# Side-chain preferences of a minibinder against a DUF3168 protein

The target is a DUF3168 domain-containing protein from Actinomycetes. The site considered here spans strands, helices and loops, and mixes acidic side chains with aromatic ones. Its partner is a helical minibinder of 80 residues. All structures and binding outcomes described here come from computation, not from measurement.

Target sequence: MYPHLDQVGTVAVLDALSPGQNAPWLVEGVLYCWLESEDEYLYQGWEPDGVEHLTVTIGHRPDWAIEIEVSGRVDGTEQLRRLVLTLLEHGGVVTDDYSDHAWTAGEIRSHARHEGLTFFDFRGSYNRLI

Starting binder sequence: MSKLERAIARLVAAIRRGASAEEYRQIFLEEFGEAVVESEEFKDYLADYEQKRRHPTPKVLEAMKRKAKLMVRRNPGFLQ

Here is the predicted structure of the unmutated complex.
Amino acid sequence: MYPHLDQVGTVAVLDALSPGQNAPWLVEGVLYCWLESEDEYLYQGWEPDGVEHLTVTIGHRPDWAIEIEVSGRVDGTEQLRRLVLTLLEHGGVVTDDYSDHAWTAGEIRSHARHEGLTFFDFRGSYNRLI
Amino acid sequence: MSKLERAIARLVAAIRRGASAEEYRQIFLEEFGEAVVESEEFKDYLADYEQKRRHPTPKVLEAMKRKAKLMVRRNPGFLQ
Repeated sequence: MYPHLDQVGTVAVLDALSPGQNAPWLVEGVLYCWLESEDEYLYQGWEPDGVEHLTVTIGHRPDWAIEIEVSGRVDGTEQLRRLVLTLLEHGGVVTDDYSDHAWTAGEIRSHARHEGLTFFDFRGSYNRLI
Repeated sequence: MSKLERAIARLVAAIRRGASAEEYRQIFLEEFGEAVVESEEFKDYLADYEQKRRHPTPKVLEAMKRKAKLMVRRNPGFLQ
């Protein structure tokens, strides 16, 4: 995810939500959060056209991001929505594994749909198998 | 080929063939040892793998491959 809040401010929010643990931060017991930067793993394994699409979508090429991995042992949808809305308070976007859409806080808050899916709509994605 | 690159290649091949969660876990065990596969983070990850492998859309498969690469590179135990 790509907050408008700067990296230092974003790290401070994560530190407050995950006291005593970082790299990864563990938020609400189910969200593993990593800071990724361009000189480490940020675009590792990305196709060039995928990076270009992201850049056009958000209006610049990010040099850092927060990667959020949701535990597969629980339905972490509401925990993820809470964290993402907190981190996007000052703007930015988040992507998921189920669509090519870059989601804003407003869209997530309103349960907006893009091609029939809401943000992190893994059940909707799985049920739409063509 | 480095150990890291070999592990990633094994995991990507497993994802492509739709390997069971047990087969997938075994690759991590062989490459990185018991401490990695017994961690809560890995158990959470393996459960996510199992769910995604059952619904392998092209988008999800690409995400699974990217995640495998990141899991290997992020953990200090994976850098052995």

At the outset, the binder's fourth helix lies against target Tyr32 and the loop from Ser71 to Arg73. Its fifth helix runs from the target's acidic Asp97–Asp100 loop to Trp34 and Tyr41. Each variant is built on, and compared with, the best design so far, called the template. Mutations are always in the binder.

## 1. Positions 4, 59 and 73

Arginine in place of both Leu4 and Lys59, with tyrosine in place of Arg73, is predicted to improve binding. Arg59 keeps the lysine's packing and its salt bridge to target Asp100, and adds hydrogen bonds to the backbone of Asp96 and Ser99, as suits a guanidinium group with several donors. Tyr73 still rests on target Tyr41 and Gln44, but hydrogen-bonds to the latter instead of the former. Position 4 makes no lasting contact. Arg59 is a plausible source of the gain, though it is not tested alone, and all three mutations enter the template.

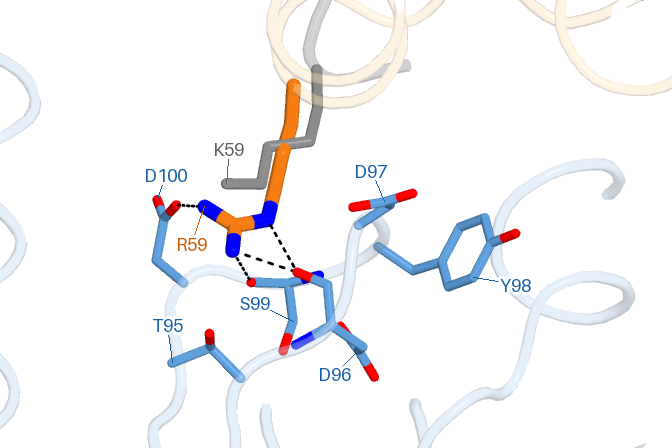
Arginine in place of Lys59 beside target Asp96 to Asp100, with the old side chain gray, the new one orange and target residues blue. In every panel, a dashed line is a polar contact in that particular model; the discussion ignores those that don't recur across predictions.

## 2. Positions 41 and 74

With valine in place of Glu41 and tyrosine in place of Arg74, the modelled interaction gets weaker. Val41 touches target Trp34 as well as Tyr32, and Tyr74 finds new packing and hydrogen bonds, but the salt bridge to target Glu36 disappears. Binder Glu40 and Tyr73 also lose hydrogen bonds. The added packing may not repay these polar losses, and the template stands.

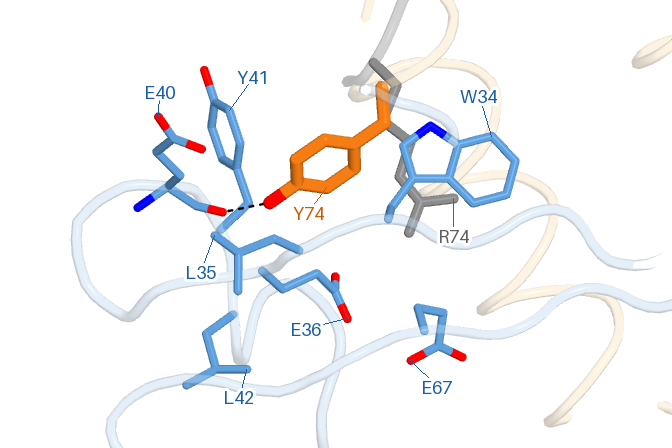
Tyrosine in place of Arg74, near target Trp34, Glu36 and Tyr41.

## 3. Positions 44 and 67

A variant with methionine in place of Asp44 and isoleucine in place of Lys67 ranks far lower. It cannot be placed reliably on the target, so only the old contacts are informative. Asp44 hydrogen-bonds to target Tyr32 and Ser71 and pairs with target Arg73, while Lys67 pairs with target Glu69. Hydrophobic side chains can reproduce neither role, which probably explains the drop.

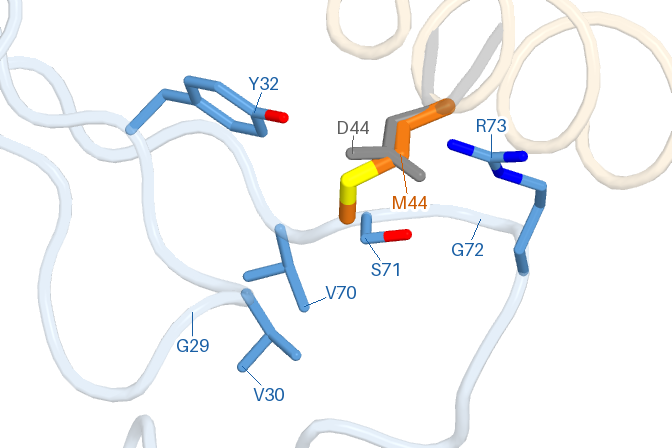
Methionine in place of Asp44, superimposed on the template's pose near target Tyr32, Ser71 and Arg73.

## 4. Positions 43 and 74

Glutamine in place of Lys43 and phenylalanine in place of Arg74 are together predicted to impair binding severely. No trustworthy arrangement of the complex emerges. In the template, Lys43 leans on target Arg73 and binder Arg74 pairs with target Glu36. Both variants with an aromatic ring at 74 rank lower, suggesting that the charge matters, although each carries another mutation.

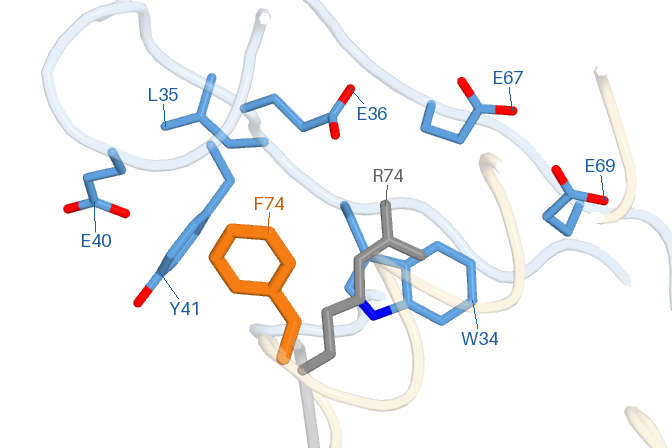
Phenylalanine in place of Arg74, near target Trp34, Glu36 and Glu69.

## 5. Positions 44 and 47

The modelled interaction gets much weaker with threonine in place of Asp44 and isoleucine in place of Ala47. Ile47 covers target Gly72 and Arg73 as alanine does, but Thr44 retains only packing against target Ser71. Binder Glu40, Lys43 and Gln51 also lose contacts with this loop. A neutral hydroxyl appears to be a poor substitute for the carboxylate, though the bulk of isoleucine could contribute.

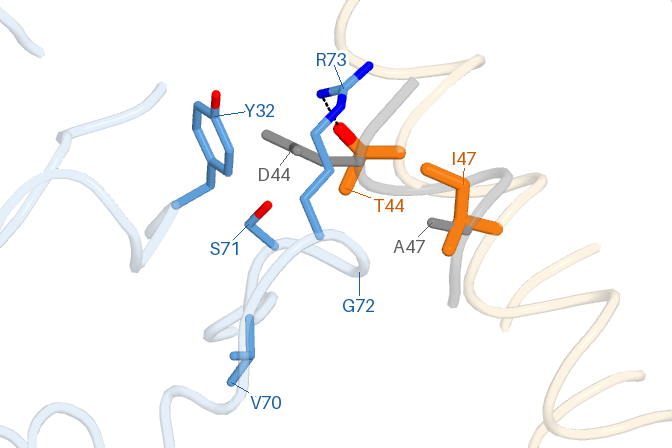
Threonine in place of Asp44 and isoleucine in place of Ala47, beside target Tyr32 and Ser71 to Arg73.

## 6. Positions 29 and 62

With arginine in place of both Leu29 and Glu62, the modelled interaction gets stronger. Glu62 only grazes target Glu47, whereas Arg62 forms a salt bridge with target Asp100. Binder Arg66 gains hydrogen bonds to the backbone of target Tyr41 and Leu42, while some nearby contacts lapse. Position 29 has no stable partner, so the charge reversal at 62, facing an acidic surface, is the likelier cause. Both mutations are carried forward.

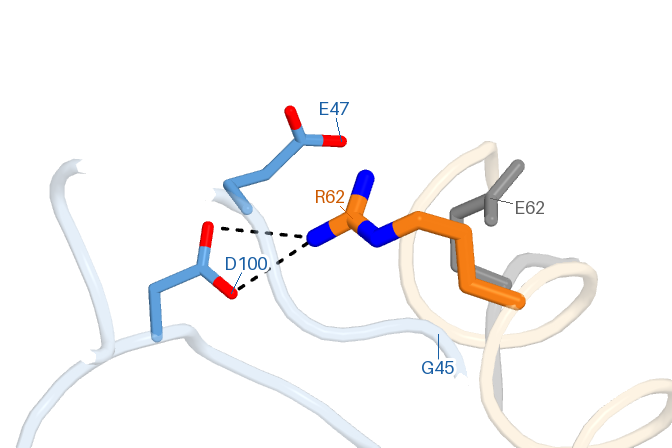
Arginine in place of Glu62, with target Gly45, Glu47 and Asp100.

## 7. Positions 41, 69 and 77

Leucine in place of Glu41, valine in place of Lys69 and aspartate in place of Gly77 leave the ranking essentially unchanged. Leu41 removes a negative charge from beside target Glu69 and reaches Trp34, while Val69 gives up a salt bridge to target Glu40 and a hydrogen bond to Gln44. Asp77 does not engage the target. Gains and losses may cancel, and the template is retained.

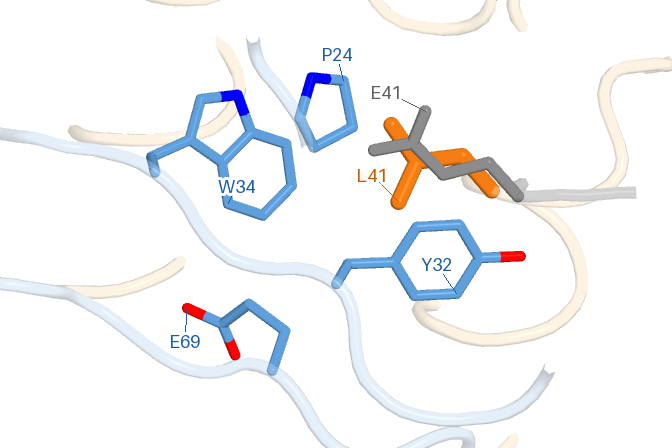
Leucine in place of Glu41, near target Tyr32, Trp34 and Glu69.

## 8. Positions 51 and 69

Predicted binding holds level with methionine in place of Gln51 and alanine in place of Lys69. Met51 trades a hydrogen bond to the backbone of target Gly72 for packing on Tyr126. Ala69 loses the lysine's polar contacts and scarcely reaches target Gln44, which hints that those contacts are worth little. Neither mutation is kept.

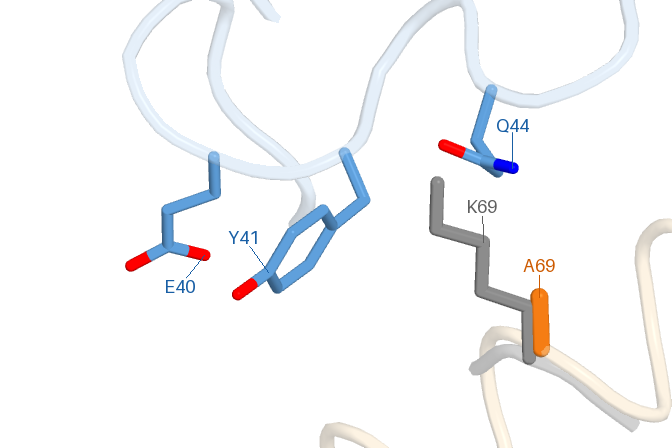
Alanine in place of Lys69, with target Glu40, Tyr41 and Gln44.

## 9. Positions 28, 77 and 78

The variant with methionine in place of Phe28, aspartate in place of Gly77 and lysine in place of Phe78 ranks higher and becomes the template. None of these positions touches the target consistently, before or after. Elsewhere, binder Lys52 gains a hydrogen bond to target Tyr98, and binder Lys67 stops packing against target Glu69. These small changes do not clearly explain the result.

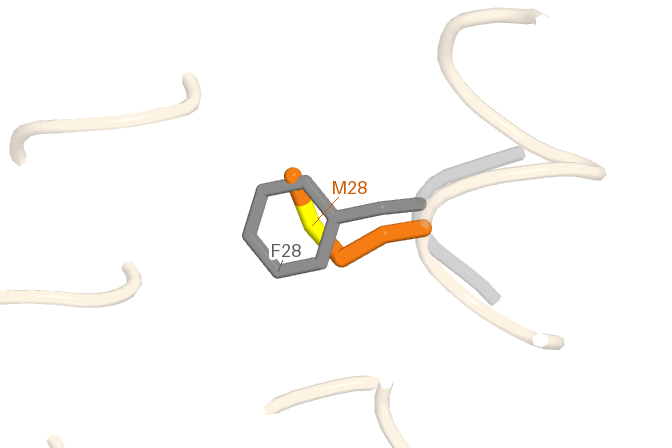
Methionine in place of Phe28, with no target residue near enough to be shown.

## 10. Positions 24, 69 and 76

Phenylalanine in place of Tyr24, valine in place of Lys69 and alanine in place of Pro76 make no appreciable difference to predicted binding. In this template Lys69 merely rests against target Gln44, which valine also does. Positions 24 and 76 lie outside the interface, and the mutations are set aside.

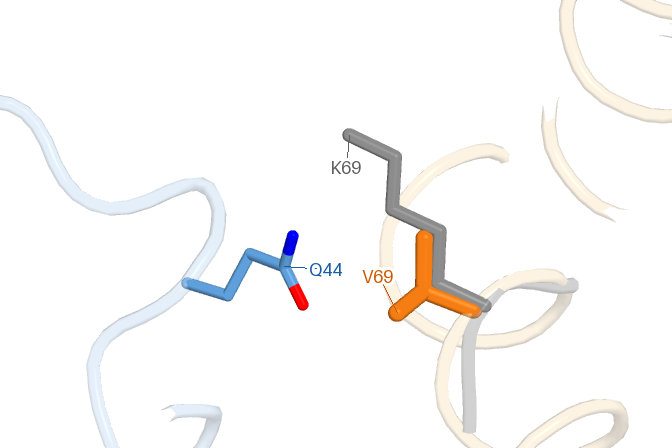
Valine in place of Lys69, beside target Gln44.

## 11. Positions 38 and 69

With serine in place of Glu38 and valine in place of Lys69, the design ranks alongside the template, which stays. Position 38 has no regular target partner, and Val69 meets target Gln44 and Gly45. Binder Arg66 gains a salt bridge to target Glu36 but loses its hydrogen bond to the Tyr41 backbone, a rearrangement with no evident net benefit.

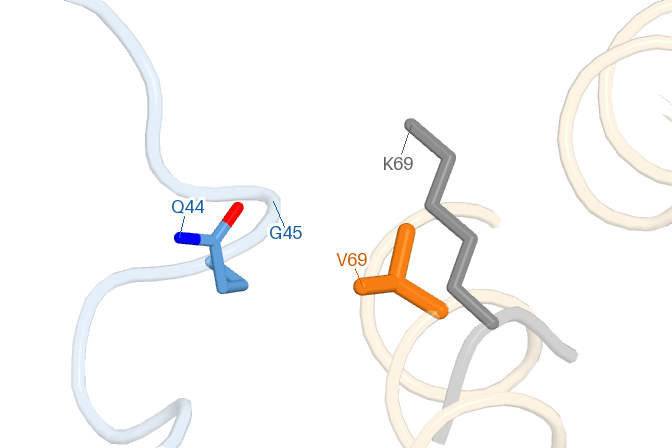
Valine in place of Lys69, next to target Gln44 and Gly45.

## 12. Positions 36, 69 and 71

The modelled interaction is about as strong with leucine in place of Val36, valine in place of Lys69 and phenylalanine in place of Met71. Val69 again lies against target Gln44 and Gly45. The larger side chains at 36 and 71 form no persistent target contact, so their bulk seems to add nothing. The template is unchanged.

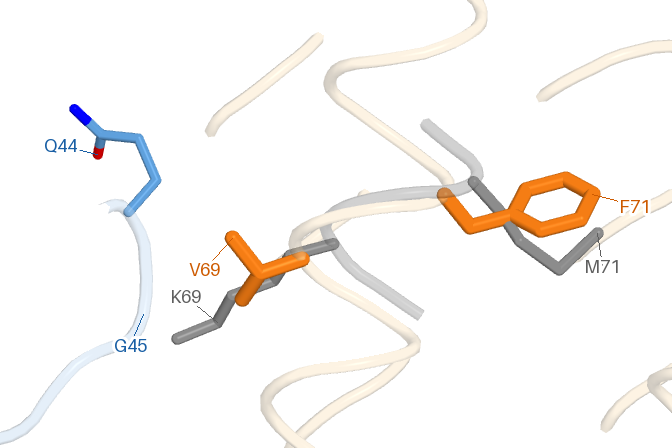
Valine in place of Lys69 and phenylalanine in place of Met71, with target Gln44 and Gly45.

## 13. Positions 52 and 63

Asparagine in place of Lys52, combined with arginine in place of Ala63, is predicted to impair binding and is not adopted. Lys52 pairs with target Asp97, hydrogen-bonds to Tyr98 and packs against both, whereas Asn52 only hydrogen-bonds to target Tyr126. Arg63 supplies its own salt bridge to Asp97, but binder Arg59 and Val60 lose contacts with the same loop. The position of the positive charge therefore seems to matter as well as its presence.

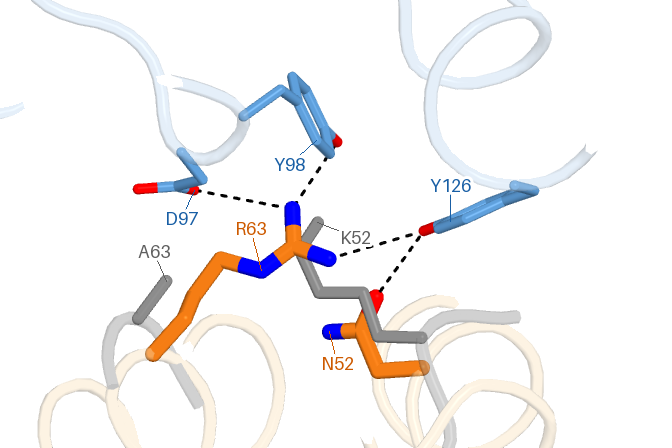
Asparagine in place of Lys52 and arginine in place of Ala63, with target Asp97, Tyr98 and Tyr126.

## 14. Positions 41, 65 and 69

Leucine in place of Glu41, isoleucine in place of Lys65 and valine in place of Lys69 give a variant that ranks far lower. The binder sits differently, with Leu41 still on target Tyr32 and Trp34 but Val69 detached from Gln44. Because Leu41 and Val69 are tolerated in variant 7, suspicion falls on position 65, although neither residue there holds a target contact.

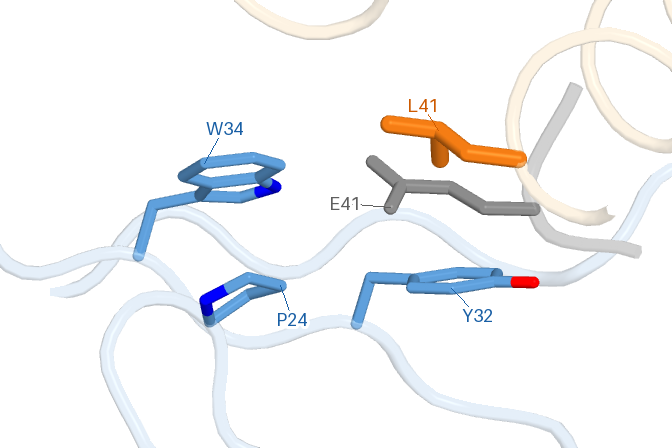
Leucine in place of Glu41, with target Pro24, Tyr32 and Trp34.

## 15. Positions 41 and 65

With just leucine in place of Glu41 and isoleucine in place of Lys65, the modelled interaction again gets much weaker. The binder's placement is too uncertain for contacts to be assigned. Keeping Lys69 thus does not rescue this pair, and the template remains.

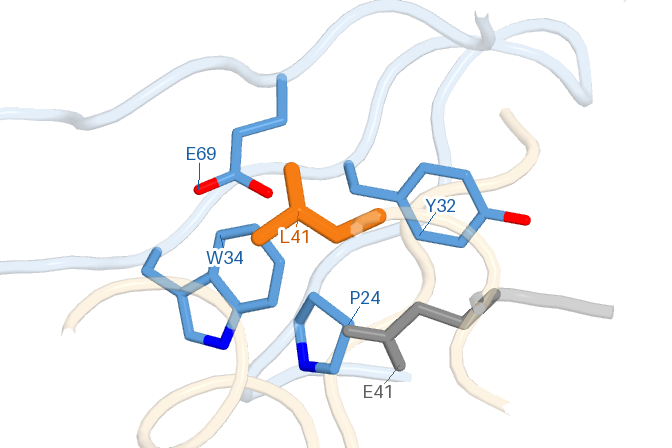
Leucine in place of Glu41, overlaid on the template's pose near target Pro24, Tyr32 and Trp34.

## 16. Positions 44 and 56

Tyrosine in place of Asp44 and valine in place of Pro56 are predicted to impair binding greatly. The binder shifts, and Tyr44 only brushes target Ser71, with none of the aspartate's hydrogen bonding or charge pairing. Position 56 stays clear of the target, though losing proline could alter its loop. The ring probably fits poorly where a short acid sits, and both mutations are discarded.

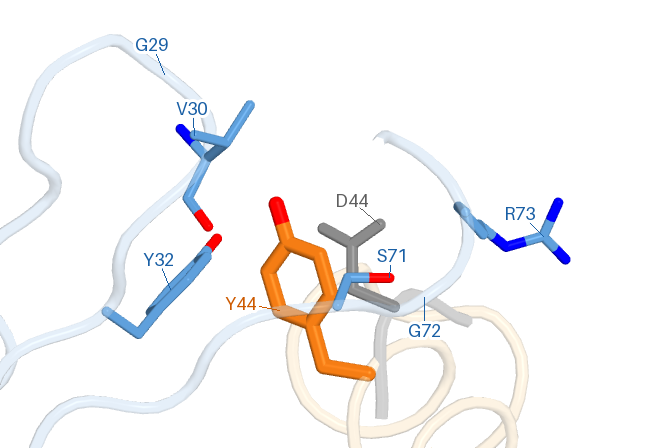
Tyrosine in place of Asp44, near target Tyr32 and Ser71 to Arg73.

## 17. Positions 41 and 69

Leucine in place of Glu41 with valine in place of Lys69 ranks about level with the template and is not retained. Leu41 spreads over target Pro24, Tyr32 and Trp34, and Val69 touches target Gln44 and Gly45. Variant 14 differs from this one only by Ile65, which ties its large predicted loss to that mutation in this background. Direct contacts offer no reason, but Lys65 may support its helix or the overall attraction to an acidic target.

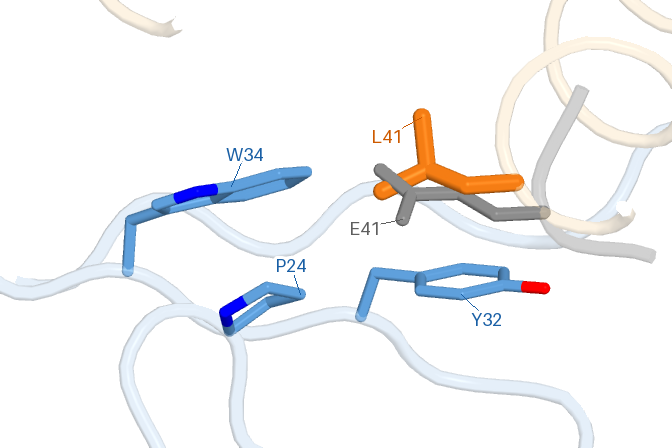
Leucine in place of Glu41, beside target Pro24, Tyr32 and Trp34.

## The best design and what the target favors

The best design is variant 9, which accumulates the mutations of variants 1, 6 and 9. It ranks far higher than the starting binder, and its interface is predicted with confidence.

Final binder sequence: MSKRERAIARLVAAIRRGASAEEYRQIMREEFGEAVVESEEFKDYLADYEQKRRHPTPRVLRAMKRKAKLMVYRNPDKLQ

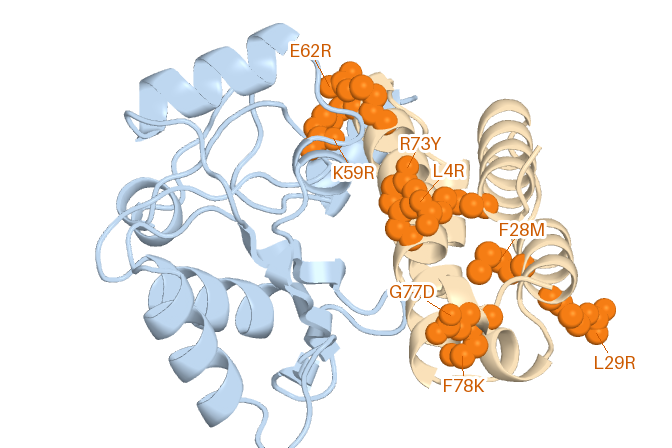
The final complex, with the target pale blue, the binder pale orange and side chains that differ from the start as orange spheres.

The predictions favor a short acid, aspartate, at binder position 44, where it engages target Tyr32, Ser71 and Arg73. Along the target's Asp96–Asp100 loop they favor long, positive side chains: lysine at binder position 52 and arginine at 59 and 62. Arginine is also preferred at 74, where it lies on target Trp34 and pairs with Glu36 and Glu69. Each preference is inferred from mutations made in combination.

Tyrosine suits position 73, against target Tyr41. Position 41 accepts leucine and position 69 accepts valine or alanine, without predicted gain. The predictions argue against replacing Asp44, putting an aromatic ring at 74, or moving the positive charge from 52 to 63. They also disfavor isoleucine at 65, so a residue without a target contact is not necessarily free to change.